Client: My target is a domain of the cation-independent mannose-6-phosphate receptor (UniProt P08169): LLCGVSDGKQRFDLSALARHSELEQNWEAVDGSQREAEKKHFFINICHRVLQTGQARGCPEDAAVCAVDKNGSKNLGRFISSPTREKGNIQLSYSDGDECGGGQKIITNITLMCKPGDLESAPVLTTSRADGCFYEFEWRTAAACVL

My starting antibody Fv is: VH: QVQLVQSGAEVKKPGASVKVSCKAFGYTFTDYYLHWVRQAPGQGLEWVGWINPNSGGTNYAQKFKGRVTMTRDTSISTAYMELSRLRSDDTAVYYCARDEGYSYGFFDYWGQGTMVTVSS VL: DIQMTQSPSSVSASVGDRVTIACRASQSISSYLNWYQQRPGKAPQLLIYAASSLQSGVPSRFSGSGSGTDFTLTINSLQPEDFATYYCQQSYRIPYTFGGGTKLEIK

Structure prediction before any mutation:
Amino acid sequence: LLCGVSDGKQRFDLSALARHSELEQNWEAVDGSQREAEKKHFFINICHRVLQTGQARGCPEDAAVCAVDKNGSKNLGRFISSPTREKGNIQLSYSDGDECGGGQKIITNITLMCKPGDLESAPVLTTSRADGCFYEFEWRTAAACVL
Amino acid sequence: QVQLVQSGAEVKKPGASVKVSCKAFGYTFTDYYLHWVRQAPGQGLEWVGWINPNSGGTNYAQKFKGRVTMTRDTSISTAYMELSRLRSDDTAVYYCARDEGYSYGFFDYWGQGTMVTVSS
Amino acid sequence: DIQMTQSPSSVSASVGDRVTIACRASQSISSYLNWYQQRPGKAPQLLIYAASSLQSGVPSRFSGSGSGTDFTLTINSLQPEDFATYYCQQSYRIPYTFGGGTKLEIK
């Protein structure tokens, strides 16, 4: 598996966003549209499983994105595919998450968009499908800029 | 370091009310739910309810609804639990406890406990 | 409400022994099961969350397993400081509920 993508002319490397040790922190997003008792908190890593630290301690060991709420934690997808180019941006598709009904497993897509000079931004939840099987995040970051 | 410091022991008569405080140190008070859990002498643990310190939103176990009120003052990082119409079976140590994750319901840090004794 | 049944209610063991404590939920709670240690006169301390995840700073001789309705806390190579009461707790649905406790006594 690669933590980058090349289209033959342009090369991209997302590894600056990867978090590997307990001295680092997962990336985070919060779904603020829910009632507070049903609020979801998302822990996200790039090209790596989420770190088992802080509020993410209960996350499944192999999750690359983990949702936490009052009912526990869920695997929202694993890092089992390399990033791709999508409409001028970079997409990470984390798949094979927890079962969510009808034989389906949760998938999370992260669209990374170049924003020169900014490595301290955070991913933003843009889609949470009602059946609980699909999540989308957008992320404007310098790590998504061409090398 | 994270610490929860509770108010001192209380002795009350049946029918009275008690208000227990829990002051938080060493973390951002509004980022974590606080729970109240009680333990009668020689007995196990019983969940009373929780408060979201950010919004003030609460949820109480059914047996305490109508008698318990949980509040907080974010300017001093302090949560409160008030229990009214006390009866002898409310005699217990009352703990505040921090929820590590908003939705997980596991309590990583606990206050030292406040003994509330209800006797005539 | 989800009832949590612990067994045994007490156990006597020697330093170095392997001790197993069981917890059963009255309905499936997935992996939303936590374990606490309470020493006499002290507040409970979290040992295990999400059935099997070890809390930071807890010795590796503690382990948890199970899912659904049946859960186990295991202490491998009991130490003198492990003398305490142990509680399981479900966090699947409010009201959160605790098992009745298991008192571990050192022979």
């Amino acid at each position: 598996l690669l933590c980058g993508v090349s289209d033959g002319k342009q090369r991209f490397d997302l590894s600056a966003l990867a978090r590997h040790s307990e001295l680092e922190q997962n990336w985070e997003a919060v779904d603020g549209s829910q009632r507070e008792a049903e609020k979801k908190h998302f822990f996200i890593n790039i090209c790596h499983r989420v770190l088992q630290t802080g509020q993410a301690r209960g996350c499944p060991e192999d999750a690359a994105v983990c949702a936490v709420d009052k009912n526990g934690s869920k695997n929202l997808g694993r890092f089992i595919s390399s990033p791709t180019r999508e409409k001028g941006n970079i997409q990470l598709s984390y798949s094979d998450g927890d079962e969510c009904g009808g034989g389906q497993k949760i998938i999370t897509n992260i669209t990374l968009m170049c924003k020169p000079g900014d490595l301290e931004s955070a991913p933003v939840l843009t889609t949470s499908r009602a059946d609980g099987c699909f999540y989308e995040f957008e992320w404007r970051t310098a790590a998504a800029c061409v090398l | 370091q994270v610490q929860l410091v509770q108010s001192g022991a209380e002795v009350k008569k049946p029918g009275a009310s008690v208000k227990v405080s829990c002051k938080a140190f060493g973390y951002t008070f509004t980022d974590y739910y606080l729970h109240w859990v009680r333990q009668a002498p020689g007995q196990g643990l019983e969940w009373v309810g929780w408060i979201n310190p950010n919004s003030g939103g609460t949820n109480y176990a059914q047996k305490f609804k109508g008698r318990v009120t949980m509040t907080r003052d974010t300017s001093i990082s302090t949560a409160y639990m008030e229990l009214s119409r006390l009866r002898s079976d409310d005699t217990a140590v009352y703990y505040c406890a921090r929820d590590e994750g908003y939705s997980y319901g596991f309590f990583d840090y606990w206050g030292q406990g406040t003994m509330v004794t209800v006797s005539s | 409400d989800i009832q949590m049944t612990q067994s045994p209610s007490s156990v006597s063991a020697s330093v170095g022994d392997r001790v197993t404590i069981a917890c059963r939920a009255s309905q499936s709670i997935s992996s939303y099961l936590n374990w606490y240690q309470q020493r006499p006169g002290k507040a409970p301390q979290l040992l295990i969350y999400a059935a099997s995840s070890l809390q930071s700073g807890v010795p590796s001789r503690f382990s948890g397993s199970g899912s659904g309705t049946d859960f186990t806390l295991t202490i491998n190579s009991l130490q003198p400081e492990d003398f305490a009461t142990y509680y399981c707790q479900q966090s699947y649905r409010i009201p959160y509920t605790f098992g009745g406790g298991t008192k571990l006594e050192i022979k």

Where is the site?

Consultant: It spans target strand residues His41, Phe43 and Val68, and loop residues Glu22 to Glu24, Glu36, Lys39, Gln52 to Gln55, Arg57, Gly58 and Asp69 to Gly72. The starting Fv has no reliable pose. All structures and binding effects here come from computation, not experiment. HC and LC mark the antibody's heavy and light chains, each numbered sequentially.

Client: Quick sanity check on HC G101A: gain, loss, or wash?

Consultant: A predicted wash. With a methyl group added in CDR-H3, the Fv still finds no settled placement.

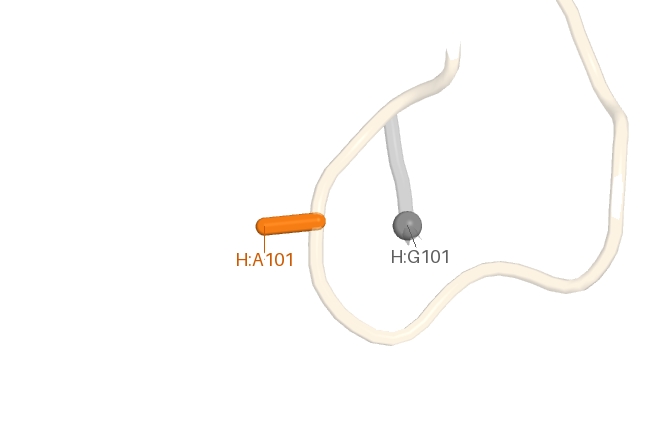
HC G101A, with no target residue near enough to draw and the old binder overlaid on the new pose; close-ups show old side chains gray, new ones orange and target residues blue. Throughout, dashed lines are the polar contacts of just the one model drawn; the description keeps to bonds found in a majority of the models.

Client: Suppose HC D31G/G105D were present. Would this be a poorer binder?

Consultant: No, it is predicted to be just as poor as before. Removing a carboxylate from CDR-H1 and adding one to CDR-H3 yields no trustworthy contacts.

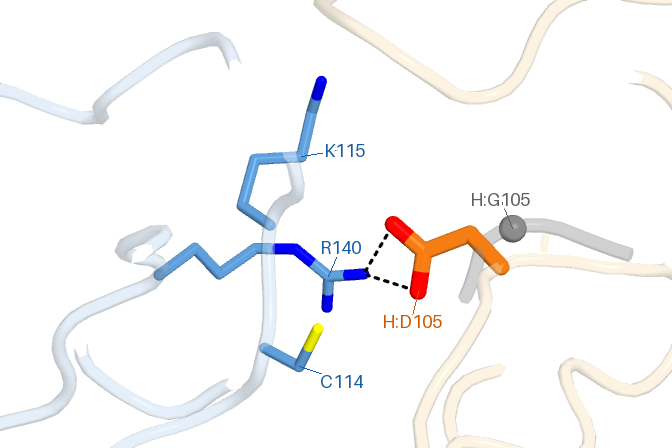
HC G105D near target Cys114, Lys115 and Arg140, with the old binder overlaid on the new pose.

Client: Would LC S30Y be a gain or a loss?

Consultant: Neither, by prediction. Tyrosine offers more surface in CDR-L1, but the pose remains uncertain.

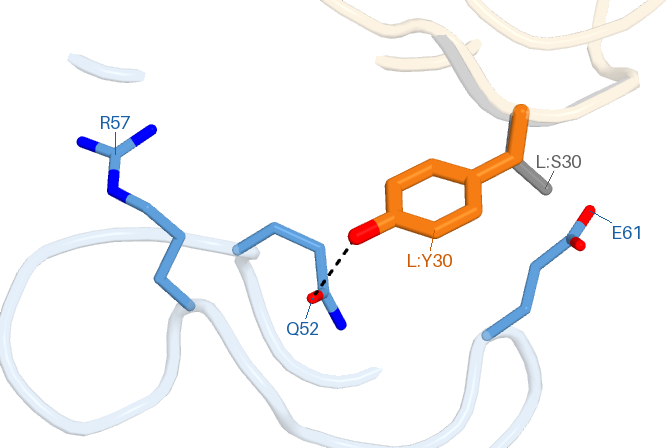
LC S30Y near target Gln52, Arg57 and Glu61, overlaid on the new pose.

Client: Give a verdict on HC G101A/LC Y32R: tighter, looser, or the same?

Consultant: The same poor predicted binding. Pairing that alanine with a positive charge in CDR-L1 does not settle the Fv either.

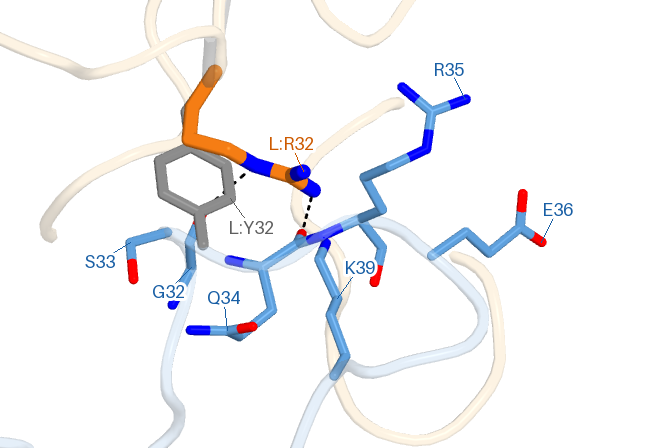
LC Y32R near target Gln34, Arg35, Glu36 and Lys39, overlaid on the new pose.

Client: How's binding affected by HC G57R/HC G101Y/LC S91D?

Consultant: It isn't, really, as modelled. New charges in CDR-H2 and CDR-L3 and a ring in CDR-H3 leave the placement unresolved. The starting Fv remains the working design.

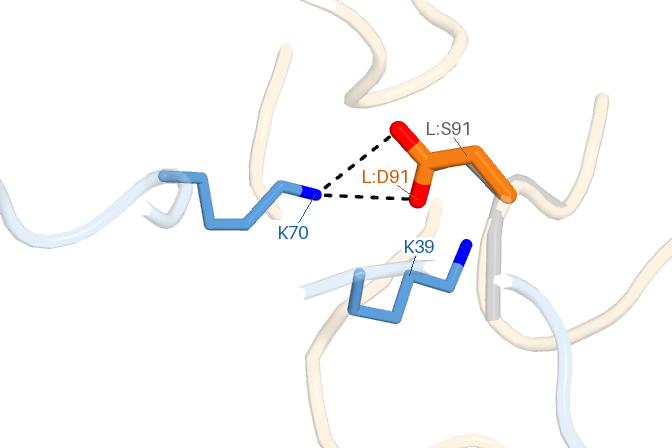
LC S91D near target Lys39 and Lys70, overlaid on the new pose.

Client: Would HC E100D/G101F disrupt binding?

Consultant: No, it greatly enhances predicted binding, and this becomes the working design. A credible pose appears, with HC Phe101 lying against target Gly58 and Gly72 and hydrogen bonding through its backbone to target Arg57. Glycines leave their backbone exposed, which plausibly suits a flat ring. HC Asp100 makes no consistent contact but might shape the loop, so neither substitution gets sole credit.

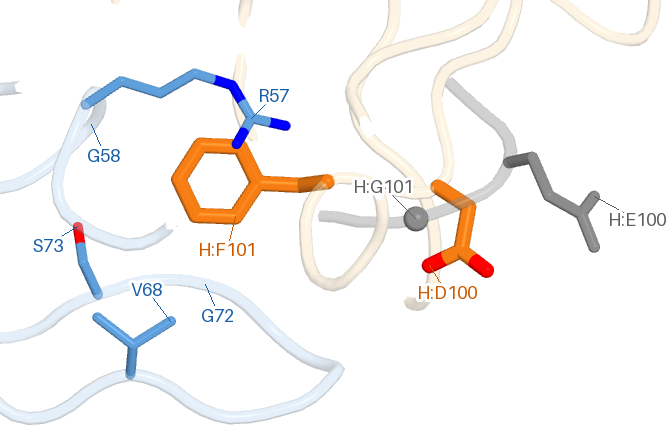
HC E100D/G101F near target Arg57, Gly58, Val68 and Gly72, overlaid on the new pose.

Client: Quick check on HC D100E/HC F101G/LC I94W: gain, loss, or wash?

Consultant: A large predicted loss. CDR-H3 returns to its starting sequence, and the defined pose disappears along with the ring. Tryptophan in place of LC Ile94, which only grazes target Arg57, does not compensate.

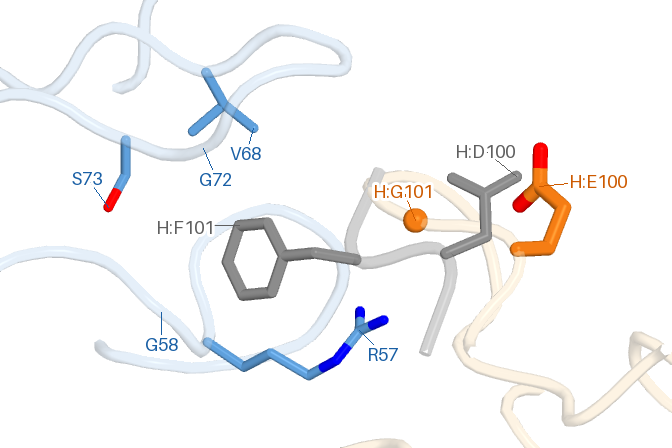
HC D100E/F101G with target Arg57, Gly58, Val68 and Gly72.

Client: Suppose we had HC F101W/LC R93K. Would binding be poorer?

Consultant: No, it is predicted to be far better, so both substitutions enter the working design. HC Trp101 keeps the backbone bond to target Arg57 and the contact with Gly72, while trading Gly58 for Val68. The larger ring may reach that hydrophobic side chain more easily. LC Lys93 preserves arginine's packing and salt bridge with target Glu22. The contacts point toward tryptophan, though no design isolates it.

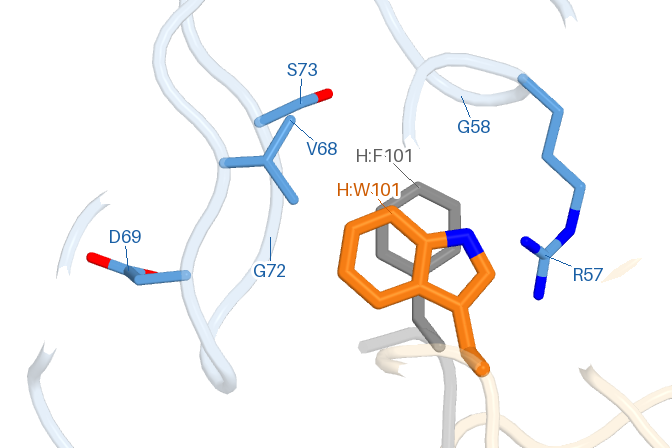
HC F101W with target Arg57, Gly58, Val68 and Gly72.

Client: Would HC D31G/HC W101S/LC K93L be a gain or a loss?

Consultant: A loss, and a large one by prediction, leaving no dependable pose. Serine cannot cover the surface tryptophan does, and leucine cannot form a salt bridge with target Glu22. Either could matter more than losing HC Asp31, which merely brushes target Lys70.

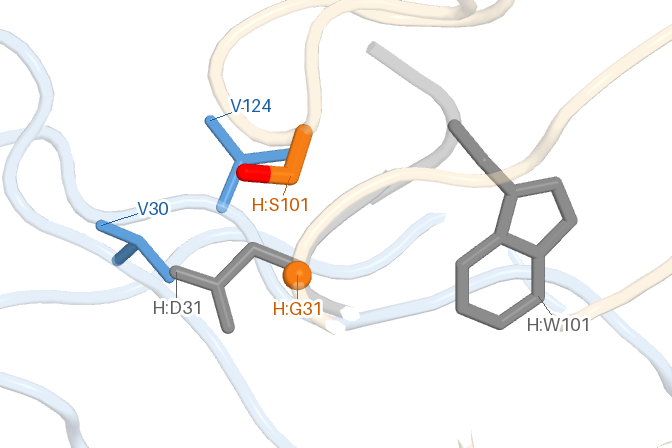
HC D31G/W101S near target Val30 and Val124, overlaid on the new pose.

Client: Your verdict on HC D100E/HC W101Y/LC K93R: tighter, looser, or the same?

Consultant: Far looser, as computed, with the placement uncertain again. LC Arg93 pairs with target Glu22 in an earlier design, so suspicion falls on the longer acid or the tyrosine in CDR-H3. An aromatic ring at HC 101 is evidently not sufficient.

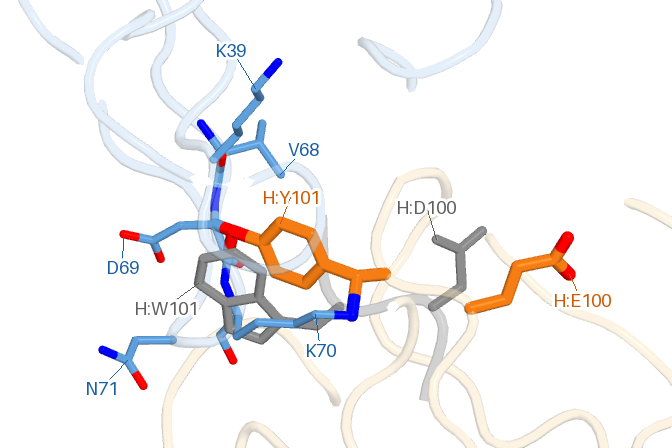
HC D100E/W101Y near target Lys39, Val68, Asp69 and Lys70, overlaid on the new pose.

Client: How's binding affected by LC S28Y/S30Y?

Consultant: Very negatively, in the prediction. LC 28 skims target Leu23 as either residue. LC Tyr30 rests against target Gln25, whereas serine has no lasting contact, and LC Tyr96 gains packing with target Arg57. However, HC Asn52 and LC Gln27 lose hydrogen bonds to target Asn71 and Glu22, respectively, and HC Tyr102 leaves target Val68. The added bulk may shift the whole Fv.

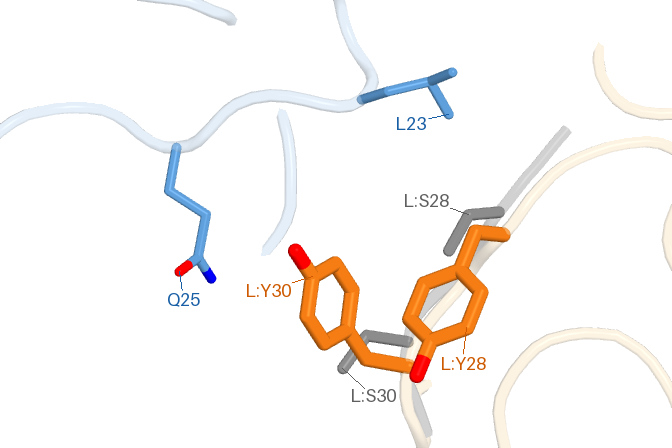
LC S28Y/S30Y with target Leu23 and Gln25.

Client: Would HC D100P/LC S31R/LC K93R disrupt binding?

Consultant: Yes, predicted binding is badly disrupted, and no clear pose survives. HC Asp100 hardly reaches target Arg57, LC Ser31 has no stable partner, and LC 93 stays positive, so the contacts explain little. Proline might distort CDR-H3.

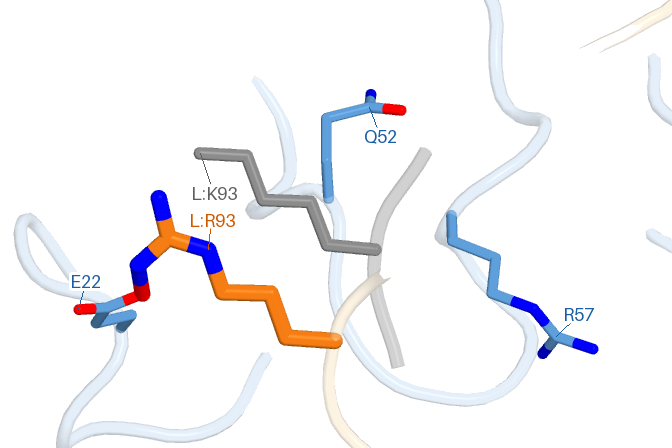
LC K93R with target Glu22, Gln52 and Arg57.

Client: Sanity check on HC D99E: gain, loss, or wash?

Consultant: A large predicted gain, carried into the working design. HC Asp99 sits at the edge of contact with target Arg57, whereas glutamate forms a salt bridge, probably because it is a methylene longer. HC Asn52 moves its hydrogen bond from the backbone of target Asn71 to that of Lys70 and now leans on Asn71. HC Asn54 also bonds to that Lys70 backbone, while HC Trp101 gives up its bond to target Arg57 and its contact with Gly72.

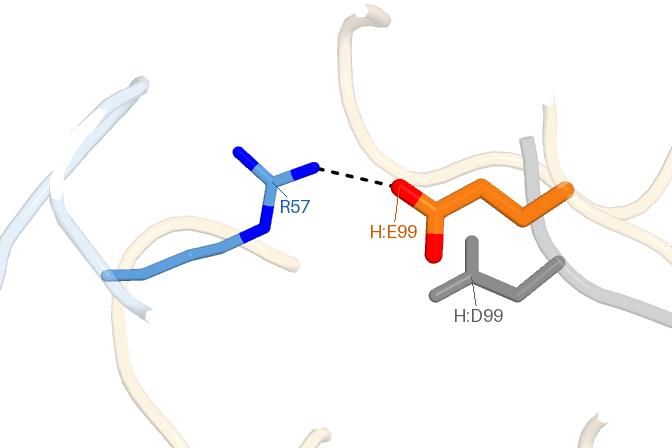
HC D99E with target Arg57.

Client: Suppose HC S103E were present. Would this become a poorer binder?

Consultant: Yes, a far poorer one by prediction. HC Ser103 makes backbone hydrogen bonds to target Gln55 and Arg57, while glutamate scarcely meets either. HC Trp50 loses target Gly58, and HC Asn52 slips back to its earlier bond. HC Tyr33 gains target Gly72 and HC Trp101 regains its Arg57 bond, without making up the difference. Despite the complementary charge, glutamate may be too large to let this backbone approach.

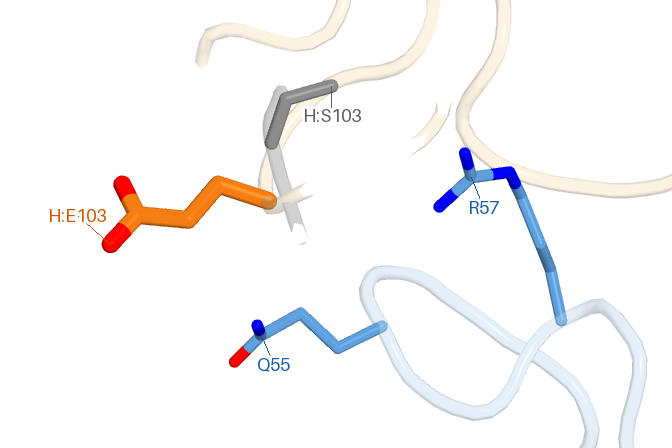
HC S103E with target Gln55 and Arg57.

Client: Would HC S55K be a gain or a loss?

Consultant: Neither; modelled binding is about the same. Serine's hydrogen bond to the backbone of target Asn71 gives way to lysine packing against that residue, and LC Tyr32 gains packing with target Gln55. These changes may roughly cancel. The working design keeps serine.

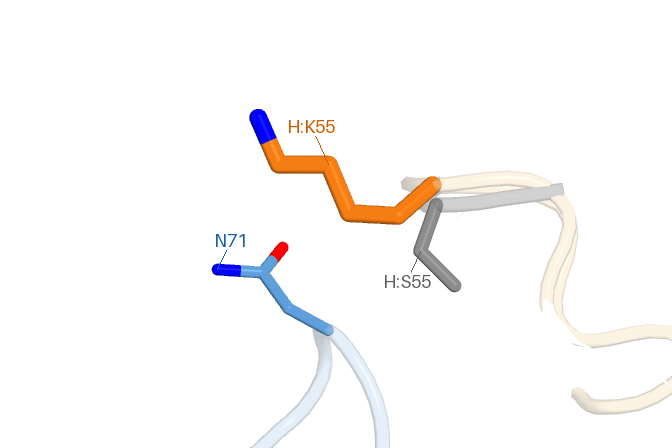
HC S55K with target Asn71.

Client: Which design comes out best overall?

Consultant: The one carrying HC D99E/E100D/G101W and LC R93K, predicted to bind far better than the start, with a confidently modelled interface: VH: QVQLVQSGAEVKKPGASVKVSCKAFGYTFTDYYLHWVRQAPGQGLEWVGWINPNSGGTNYAQKFKGRVTMTRDTSISTAYMELSRLRSDDTAVYYCAREDWYSYGFFDYWGQGTMVTVSS VL: DIQMTQSPSSVSASVGDRVTIACRASQSISSYLNWYQQRPGKAPQLLIYAASSLQSGVPSRFSGSGSGTDFTLTINSLQPEDFATYYCQQSYKIPYTFGGGTKLEIK

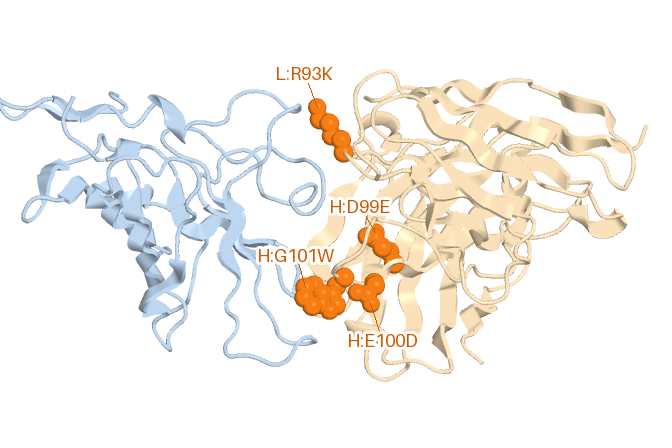
The final complex, with the target pale blue, the binder pale orange and side chains that differ from the start as orange spheres.

Client: What does this target want from a binder?

Consultant: The predictions favor surrounding target Arg57. That takes an acid long enough to reach it at HC 99, backbone hydrogen bonds from a small HC Ser103 and from LC Ser91, and packing from LC Ile94 and Tyr96. They also favor tryptophan at HC 101, which ends up against target His41, Asp69 and Lys70, beside HC Tyr102 bonding to His41. HC Asp100 accompanies every well-defined pose, though its contribution is never isolated.

On one flank, polar HC Asn52, Asn54 and Ser55 bond to the backbone of target Lys70 and Asn71, with lysine tolerated at HC 55. On the other, positive LC Lys93 and polar LC Gln27 hold target Glu22, while LC Tyr32 and Tyr92 cover target Thr53 to Gln55.

The predictions disfavor glutamate at HC 103 and paired tyrosines at LC 28 and 30. Less certainly, because other substitutions accompany them, they also argue against small residues or tyrosine at HC 101, glutamate or proline at HC 100, and losing the positive charge at LC 93.